Sequence changes in a nanobody against a Xanthomonas transcriptional regulator

The target was a helix-turn-helix transcriptional regulator from Xanthomonas.

Target sequence: MDIGVRLMQARRNAGFTLRELAALLGVAHSTLGHWENNRSVPNARHLLKIAELTGVDAYVLLTGKPSKLNQTDSDSLPLPVGKRMA

Starting nanobody, numbered sequentially along the chain: EVQLVESGGGLVQPGGSLTLSCAASGSVSSLNFVAWYRQAPGKKRELVAGILKSGEIGYMDSVKGRFTISRDNAKNSVYLQMNSLRAEDTAVYYCAAIKRRGNWGLIYWGQGTLVTVSS

This is the structural model for those sequences.
């Protein structure tokens, strides 16, 4: 499970440096770096706060899979013909 | 799509005060995170203060105690009250917001408003 890569992507997409997000979380920026490099795993409280701050669903951060609660009606669009059209 | 419009920048003396406003399109309470960033000449853009959807507020150490962020849901606006201004607070201030689109968040930026702290 490469949760660290998803954490890094979520942080970068939200426009935070390591220091900025760590300050908002109340942790050392090296701790956040360890999470992003898969050297340790954030606890549930930190994971939920990262999700809130970055706008990424916590289930998506944890698992890498889309959450059905956040999918739109467009996710049930007509059958694909080979490759999905854009 | 989130549109953000900053206002309230200007010239102010050291020790003075200024209030920045950020008007958001749509419901400001639906935004996952709304924040003020600033970019001083020759420096990278940096976070100043932010407010989460839950209402929890965070400040960077350089502004803590001097700046106050607030949100007014009725006016779809976020404010930055800046007190005890210093020359190093001179920057273009940007409003930014993160809104969840599907399972991922997207960041939206305003155009910026200039704050100059000078004698």
């Amino acid at each position: 499970m490469d949760i660290g890569v998803r954490l890094m992507q979520a942080r970068r997409n939200a426009g935070f440096t390591l220091r900025e997000l760590a300050a908002l979380l109340g942790v050392a920026h090296s701790t956040l770096g360890h999470w992003e490099n898969n050297r340790s795993v954030p606890n549930a409280r930190h994971l939920l706060k990262i999700a809130e701050l970055t706008g990424v669903d916590a289930y998506v951060l944890l698992t890498g899979k889309p959450s059905k609660l956040n999918q739109t009606d467009s996710d049930s669009l007509p059958l694909p013909v080979g490759k999905r059209m854009a | 799509e989130v549109q953000l419009v900053e206002s309230g920048g200007g010239l102010v003396q050291p020790g003075g005060s200024l209030t920045l406003s950020c008007a958001a399109s749509g419901s400001v309470s639906s935004l996952n995170f709304v924040a003020w960033y600033r970019q001083a000449p020759g420096k990278k853009r940096e976070l100043v203060a932010g407010i989460l959807k839950s209402g929890e507020i965070g400040y960077m150490d350089s502004v803590k105690g001097r700046f106050t962020i607030s949100r007014d849901n009725a006016k779809n606006s976020v404010y930055l009250q800046m007190n005890s201004l210093r020359a190093e607070d001179t920057a273009v201030y940007y409003c930014a917001a993160i809104k969840r689109r599907g399972n991922w968040g997207l960041i939206y930026w305003g155009q910026g408003t200039l704050v100059t702290v000078s004698s």

All structures and binding effects described here were computed, and none was measured.

1. The first candidate changed Glu56 to Asp in CDR2 and was predicted to perform on par with the starting design, which remained the parent sequence. Both acids formed a salt bridge with target Lys49, so the pairing apparently tolerated a side chain one methylene shorter.

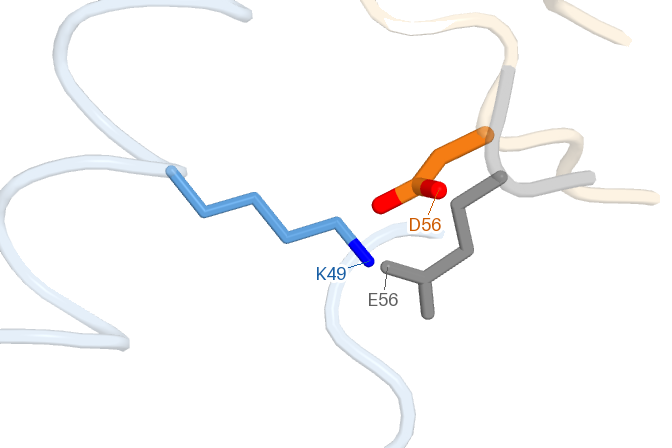
Glu56 to Asp, with the old side chain in gray, the new one in orange and target Lys49 in blue. Here and below, any dashes link polar atoms that lie close in one sampled model; the description keeps to bonds found in a majority of the models.

2. Leu52 to Phe, also in CDR2, brought neither gain nor loss in predicted binding and was not kept. The leucine lay against target Glu52 and Leu53, and the ring held both while reaching target Leu24. Covering more of this helical surface was evidently not enough to help.

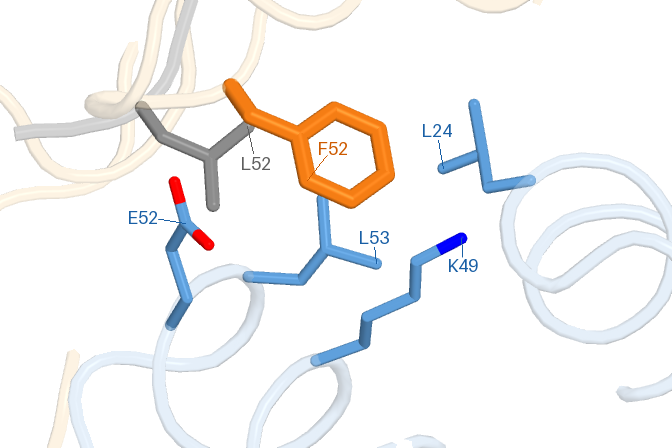
Leu52 to Phe beside target Leu24, Lys49, Glu52 and Leu53.

3. Modeling suggested that Gly102 to Asp in CDR3 left binding much as it was, so the parent sequence stood. The glycine only grazed target Asn70, and the aspartate only brushed target Leu77 and Pro78. The new charge found no partner.

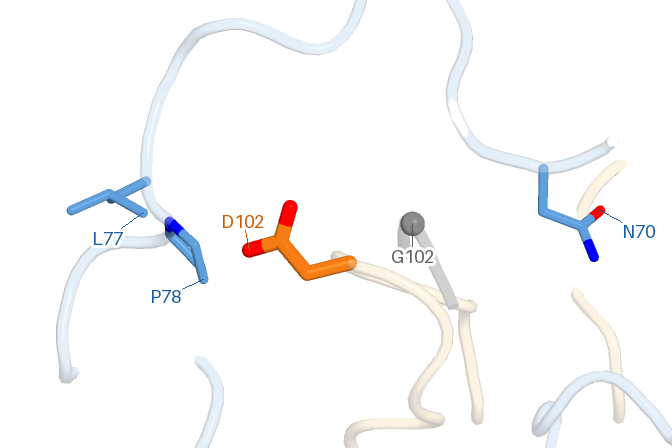
Gly102 to Asp with target Asn70, Leu77 and Pro78.

4. The Gly102 to Gln candidate was predicted to match the parent sequence and was set aside. The longer, neutral side chain made just glancing contact with target Asn70 and Ser76. As with aspartate, binder Trp104 picked up target Gln9, without a net benefit.

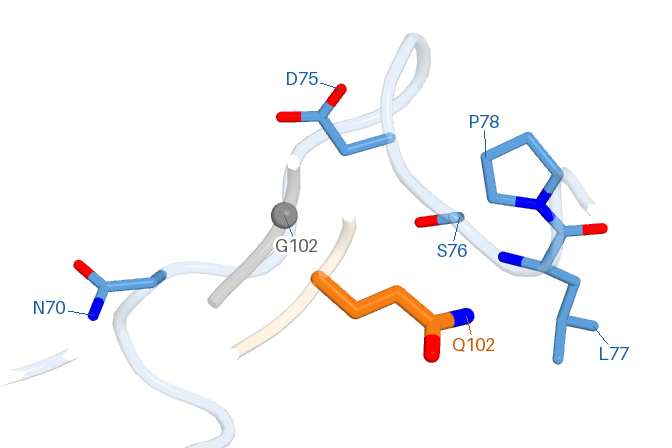
Gly102 to Gln with target Asn70, Asp75 and Ser76.

5. Phe33 to Glu in CDR1 was dropped, with far weaker predicted binding. The phenylalanine had rested on a hydrophobic patch made by target Phe16, Leu24 and Leu53. The variant could not be placed reliably, so its contacts were unknown, but a carboxylate there would presumably lose the ring's packing and be costly to take out of water.

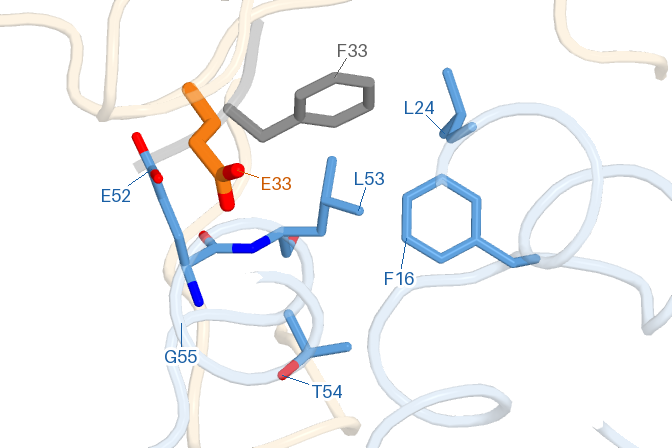
Phe33 to Glu, laid onto the parent sequence's pose, with target Phe16, Leu24 and Leu53.

6. In the modeled complex, Ile98 to Val in CDR3 tightened binding, and this candidate became the parent sequence. Isoleucine had touched target Ala14, Phe16 and Thr54, and valine gave up only Phe16. Meanwhile binder Trp104 gained target Gln9, and binder Ile107 settled against target Ala14 and Gly15. Some contacts disappeared, including backbone hydrogen bonds linking binder Ser54 to target Glu52 and binder Asn103 to target Asp57. The smaller branched side chain may have let the loop seat more comfortably overall.

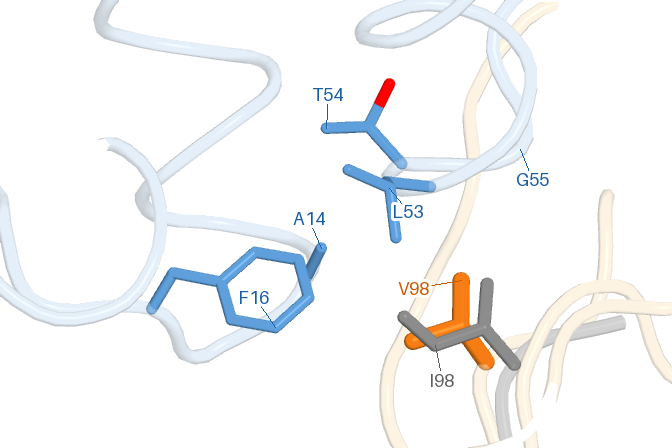
Ile98 to Val among target Ala14, Phe16 and Thr54.

7. With Trp104 changed to Ser in CDR3, the nanobody was predicted to perform far worse than the parent sequence, and tryptophan stayed. The indole had spanned target Gln9 and Ala10, on a helix, and Val56, on a loop. Serine scarcely reached target Gly55 and Val56, and probably left most of that surface uncovered.

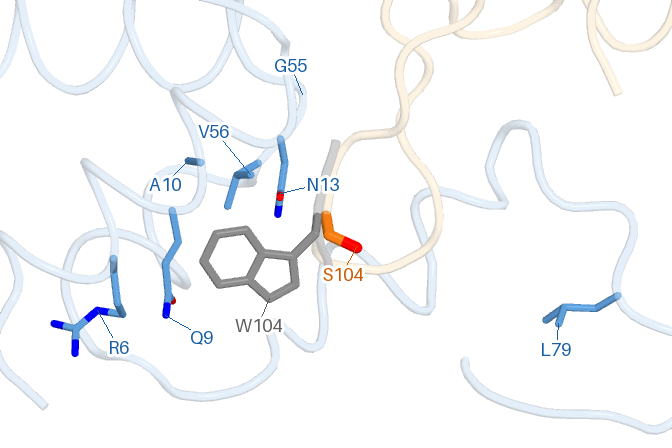
Trp104 to Ser with target Gln9, Ala10, Gly55 and Val56.

8. Asn103 to Phe and Ile107 to Arg, made together in CDR3, improved predicted binding and were both carried forward. Asparagine had contacted target Val60 and Pro66 and hydrogen-bonded to the Ser67 backbone, whereas phenylalanine made nonpolar contact with target Pro66 and Leu77. Arginine kept isoleucine's packing on target Ala14 and Gly15, with a hydrogen bond to the Ala14 backbone in place of a main-chain bond to Asn13. Framework Tyr37 also engaged target Glu20. Either change could have helped, and this candidate did not separate them.

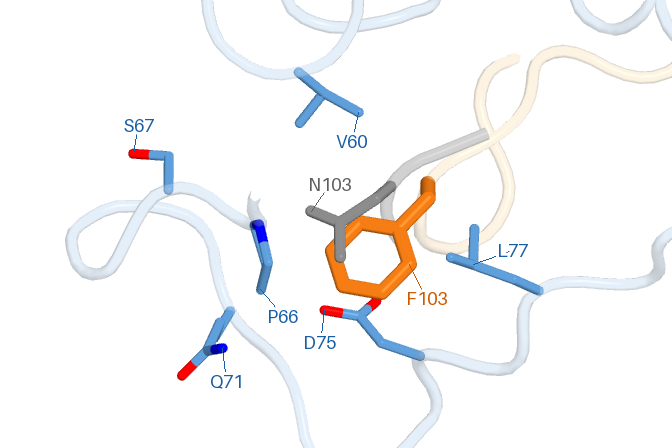
Asn103 to Phe with target Val60, Pro66, Ser67 and Leu77.

9. Modeled on this new parent sequence, Trp104 to Ser again loosened binding greatly and was rejected. Tryptophan had covered target Gln9, Ala10, Asn13, Val56, Leu77 and Pro78, while serine merely skimmed Gly55. The nanobody shifted, parting its Asn32 from target Gly55 and its Tyr37 from target Glu20. The aromatic ring now next door at binder position 103 apparently could not stand in for the indole.

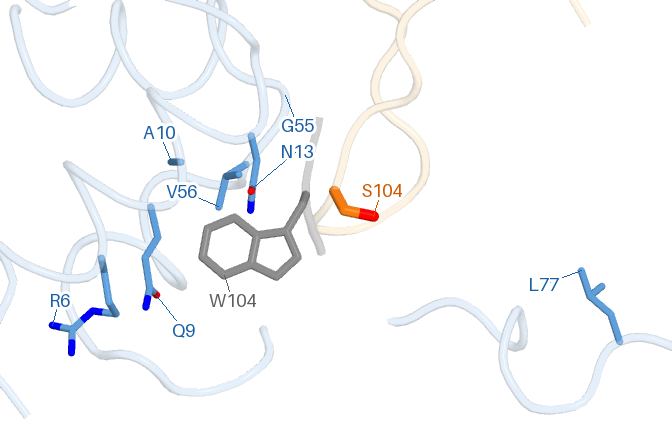
Trp104 to Ser with target Gln9, Ala10, Asn13, Val56 and Leu77.

10. The Arg107 to Lys candidate was predicted to bind less well than the parent sequence, so arginine remained. Lysine preserved the positive charge and the packing against target Ala14 and Gly15, but its hydrogen bond went to the backbone of Gly15 instead of Ala14. Charge alone therefore seemed insufficient, and the flat guanidinium group may have fitted this helix end better.

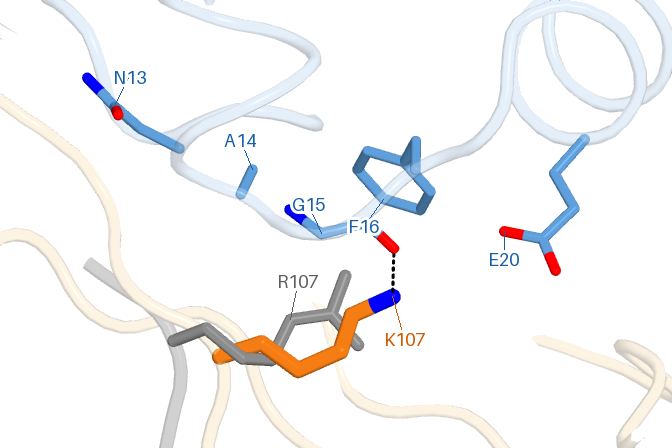
Arg107 to Lys near target Asn13, Ala14 and Gly15.

11. Trp104 to Val combined with Arg107 to Tyr was discarded, as computed binding was far worse. Valine lost the indole's broad footprint and hardly met target Gly55. Tyrosine still touched target Ala14 and bonded to its backbone, but let go of Gly15, and the pose shifted. The serine results made the loss of tryptophan the likelier cause, although a cost from tyrosine could not be excluded.

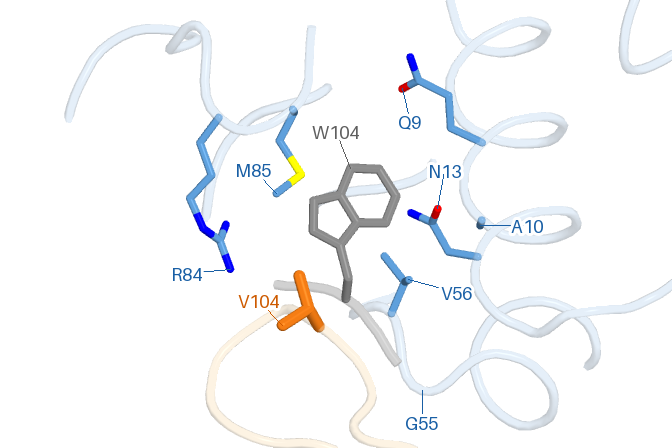
Trp104 to Val with target Gln9, Ala10, Asn13, Gly55 and Val56.

12. The model indicated that Gly102 to Thr weakened binding sharply, and glycine was retained. Glycine had no consistent target contact, while threonine hydrogen-bonded to the backbone of target Asn70. Yet the nanobody moved, and its Asn32 and Tyr37 lost target Gly55 and Glu20, respectively. Aspartate and glutamine had been tolerated in an earlier parent sequence, so the difficulty may have been threonine's β-branching, or a loop made less accommodating by the intervening changes.

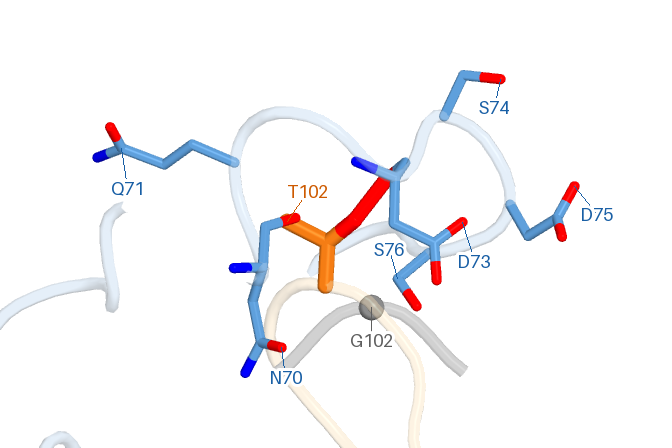
Gly102 to Thr with target Asn70, Gln71 and Ser76.

13. Changing Gly58 to Asn in CDR2 gave a candidate predicted to outperform the parent sequence, which it replaced. Glycine had made no lasting contact, whereas asparagine lay against target Leu24, a residue also contacted by binder Phe33. The benefit plausibly came from filling space at the rim of the hydrophobic patch, where an amide could pack while staying partly in water.

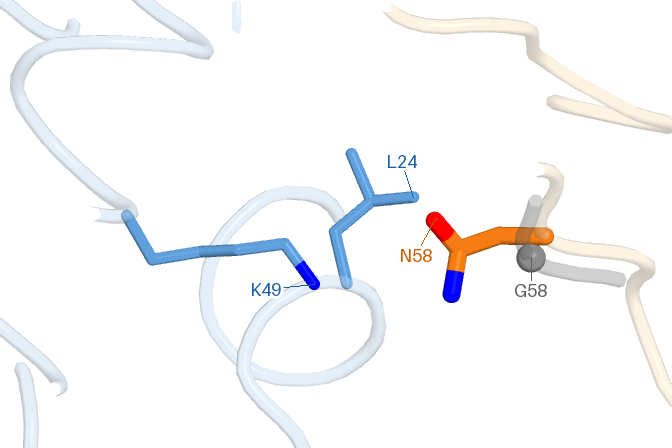
Gly58 to Asn with target Leu24 and Lys49.

14. Arg107 to Leu was not kept, because predicted binding fell. Leucine maintained the main-chain hydrogen bond with target Asn13 and the packing on Ala14 and Gly15, but its side chain could not donate a hydrogen bond to the Ala14 backbone. Binder Tyr37 also lost target Glu20, and binder Val98 lost target Phe16. Taken with lysine, this suggested that the bond to target Ala14 was worth having.

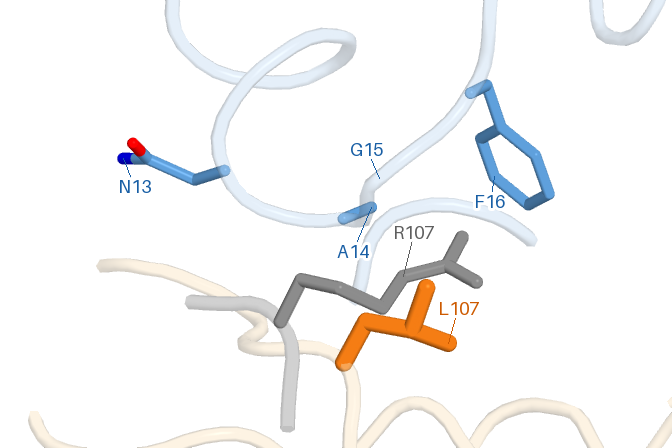
Arg107 to Leu beside target Asn13, Ala14, Gly15 and Phe16.

15. In the modeled complex, Leu52 to Val made no appreciable difference to binding, and leucine stayed. Both side chains sat against target Glu52 and Leu53. With phenylalanine also neutral earlier, this CDR2 position seemed to accept hydrophobic residues of quite different sizes.

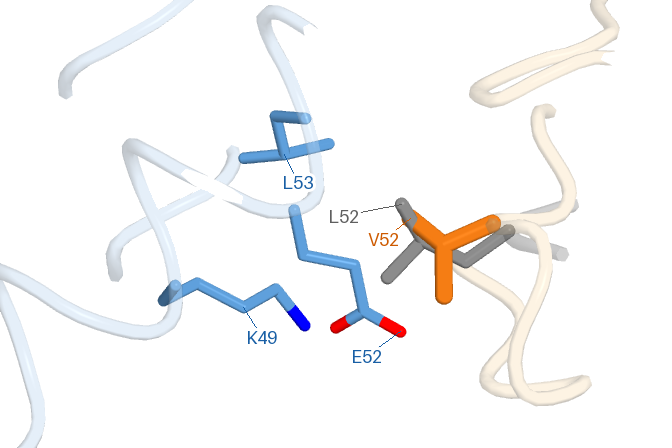
Leu52 to Val with target Lys49, Glu52 and Leu53.

16. The Phe33 to Trp candidate was expected to bind about as well as the parent sequence and was not adopted. The indole covered the same target residues as the phenyl ring, namely Phe16, Leu24 and Leu53. Set against the glutamate result, this suggested that the patch needed a nonpolar face but gained nothing from a larger one.

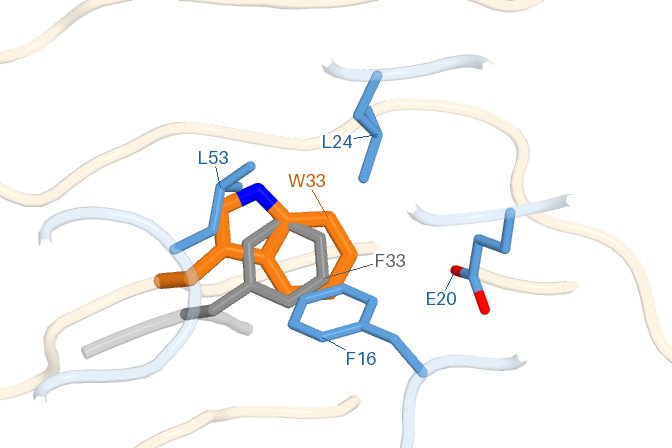
Phe33 to Trp with target Phe16, Glu20, Leu24 and Leu53.

17. Val98 to Gln together with Gly105 to Ser was dropped for a large loss of predicted binding. Valine had nestled among target Ala14, Phe16 and Thr54, and the glycine had made main-chain hydrogen bonds with target Ala14 and Thr54. No trustworthy pose emerged for the variant. A longer polar residue might have fitted poorly at 98, or a side chain at 105 might have obstructed the close backbone approach, but neither change was tested alone.

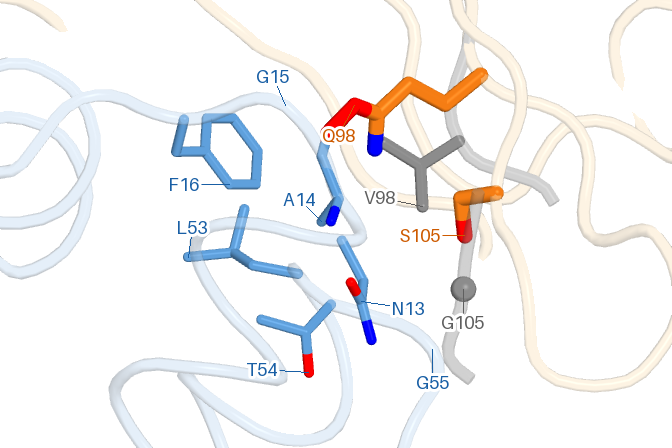
Val98 to Gln and Gly105 to Ser with target Ala14, Phe16, Thr54 and Gly55.

18. Modeling suggested that Trp104 to Gln loosened binding, so the parent sequence was unchanged. Glutamine formed a hydrogen bond with target Asn13 but gave up the indole's packing across Gln9, Ala10, Asn13 and Val56. As with serine and valine, the likely cost was lost surface coverage, which the polar contact did not repay.

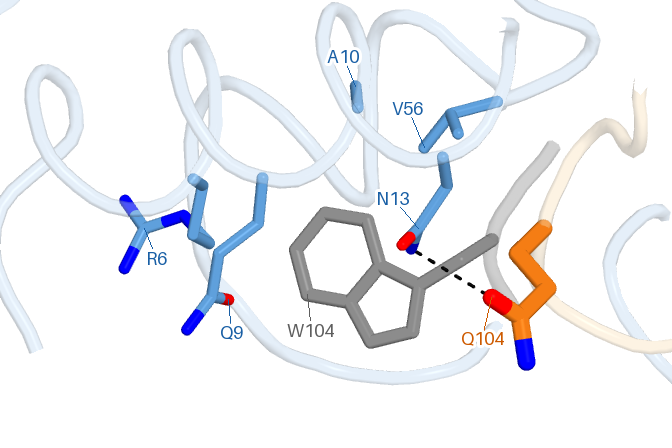
Trp104 to Gln with target Gln9, Ala10, Asn13 and Val56.

The best design overall was candidate 13, which carried Gly58 to Asn, Ile98 to Val, Asn103 to Phe and Ile107 to Arg. It was predicted to bind far better than the starting nanobody, and its interface was modeled with confidence.

Final sequence: EVQLVESGGGLVQPGGSLTLSCAASGSVSSLNFVAWYRQAPGKKRELVAGILKSGEINYMDSVKGRFTISRDNAKNSVYLQMNSLRAEDTAVYYCAAVKRRGFWGLRYWGQGTLVTVSS

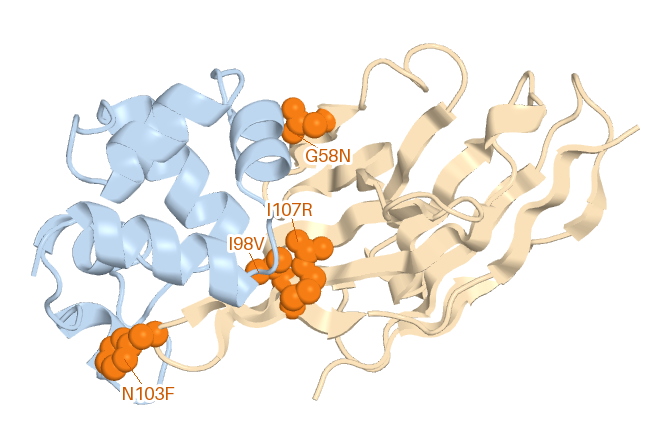
The final complex, with the target in pale blue, the nanobody in pale orange and side chains that differ from the start as orange spheres.

The predictions favored a binder with two aromatic anchors: Phe or Trp at 33 on target Phe16, Leu24 and Leu53, and Trp104 across target Gln9, Ala10, Asn13 and Val56. Around them, they preferred a compact Val98 against target Ala14, Phe16 and Thr54, Asn58 beside target Leu24, and Arg107 bonding to the backbone of target Ala14. Binder Gly105 paired with the target backbone, Phe103 lay on target Pro66 and Tyr37 met target Glu20, though their individual contributions were not established. There was more freedom at binder position 52, where Leu, Val and Phe behaved alike, and at 56, where either acid paired with target Lys49.

The changes to avoid, by these predictions, were an acid at binder position 33, a smaller residue at 104, Lys or Leu in place of Arg107, Thr at 102, and Gln98 combined with Ser105.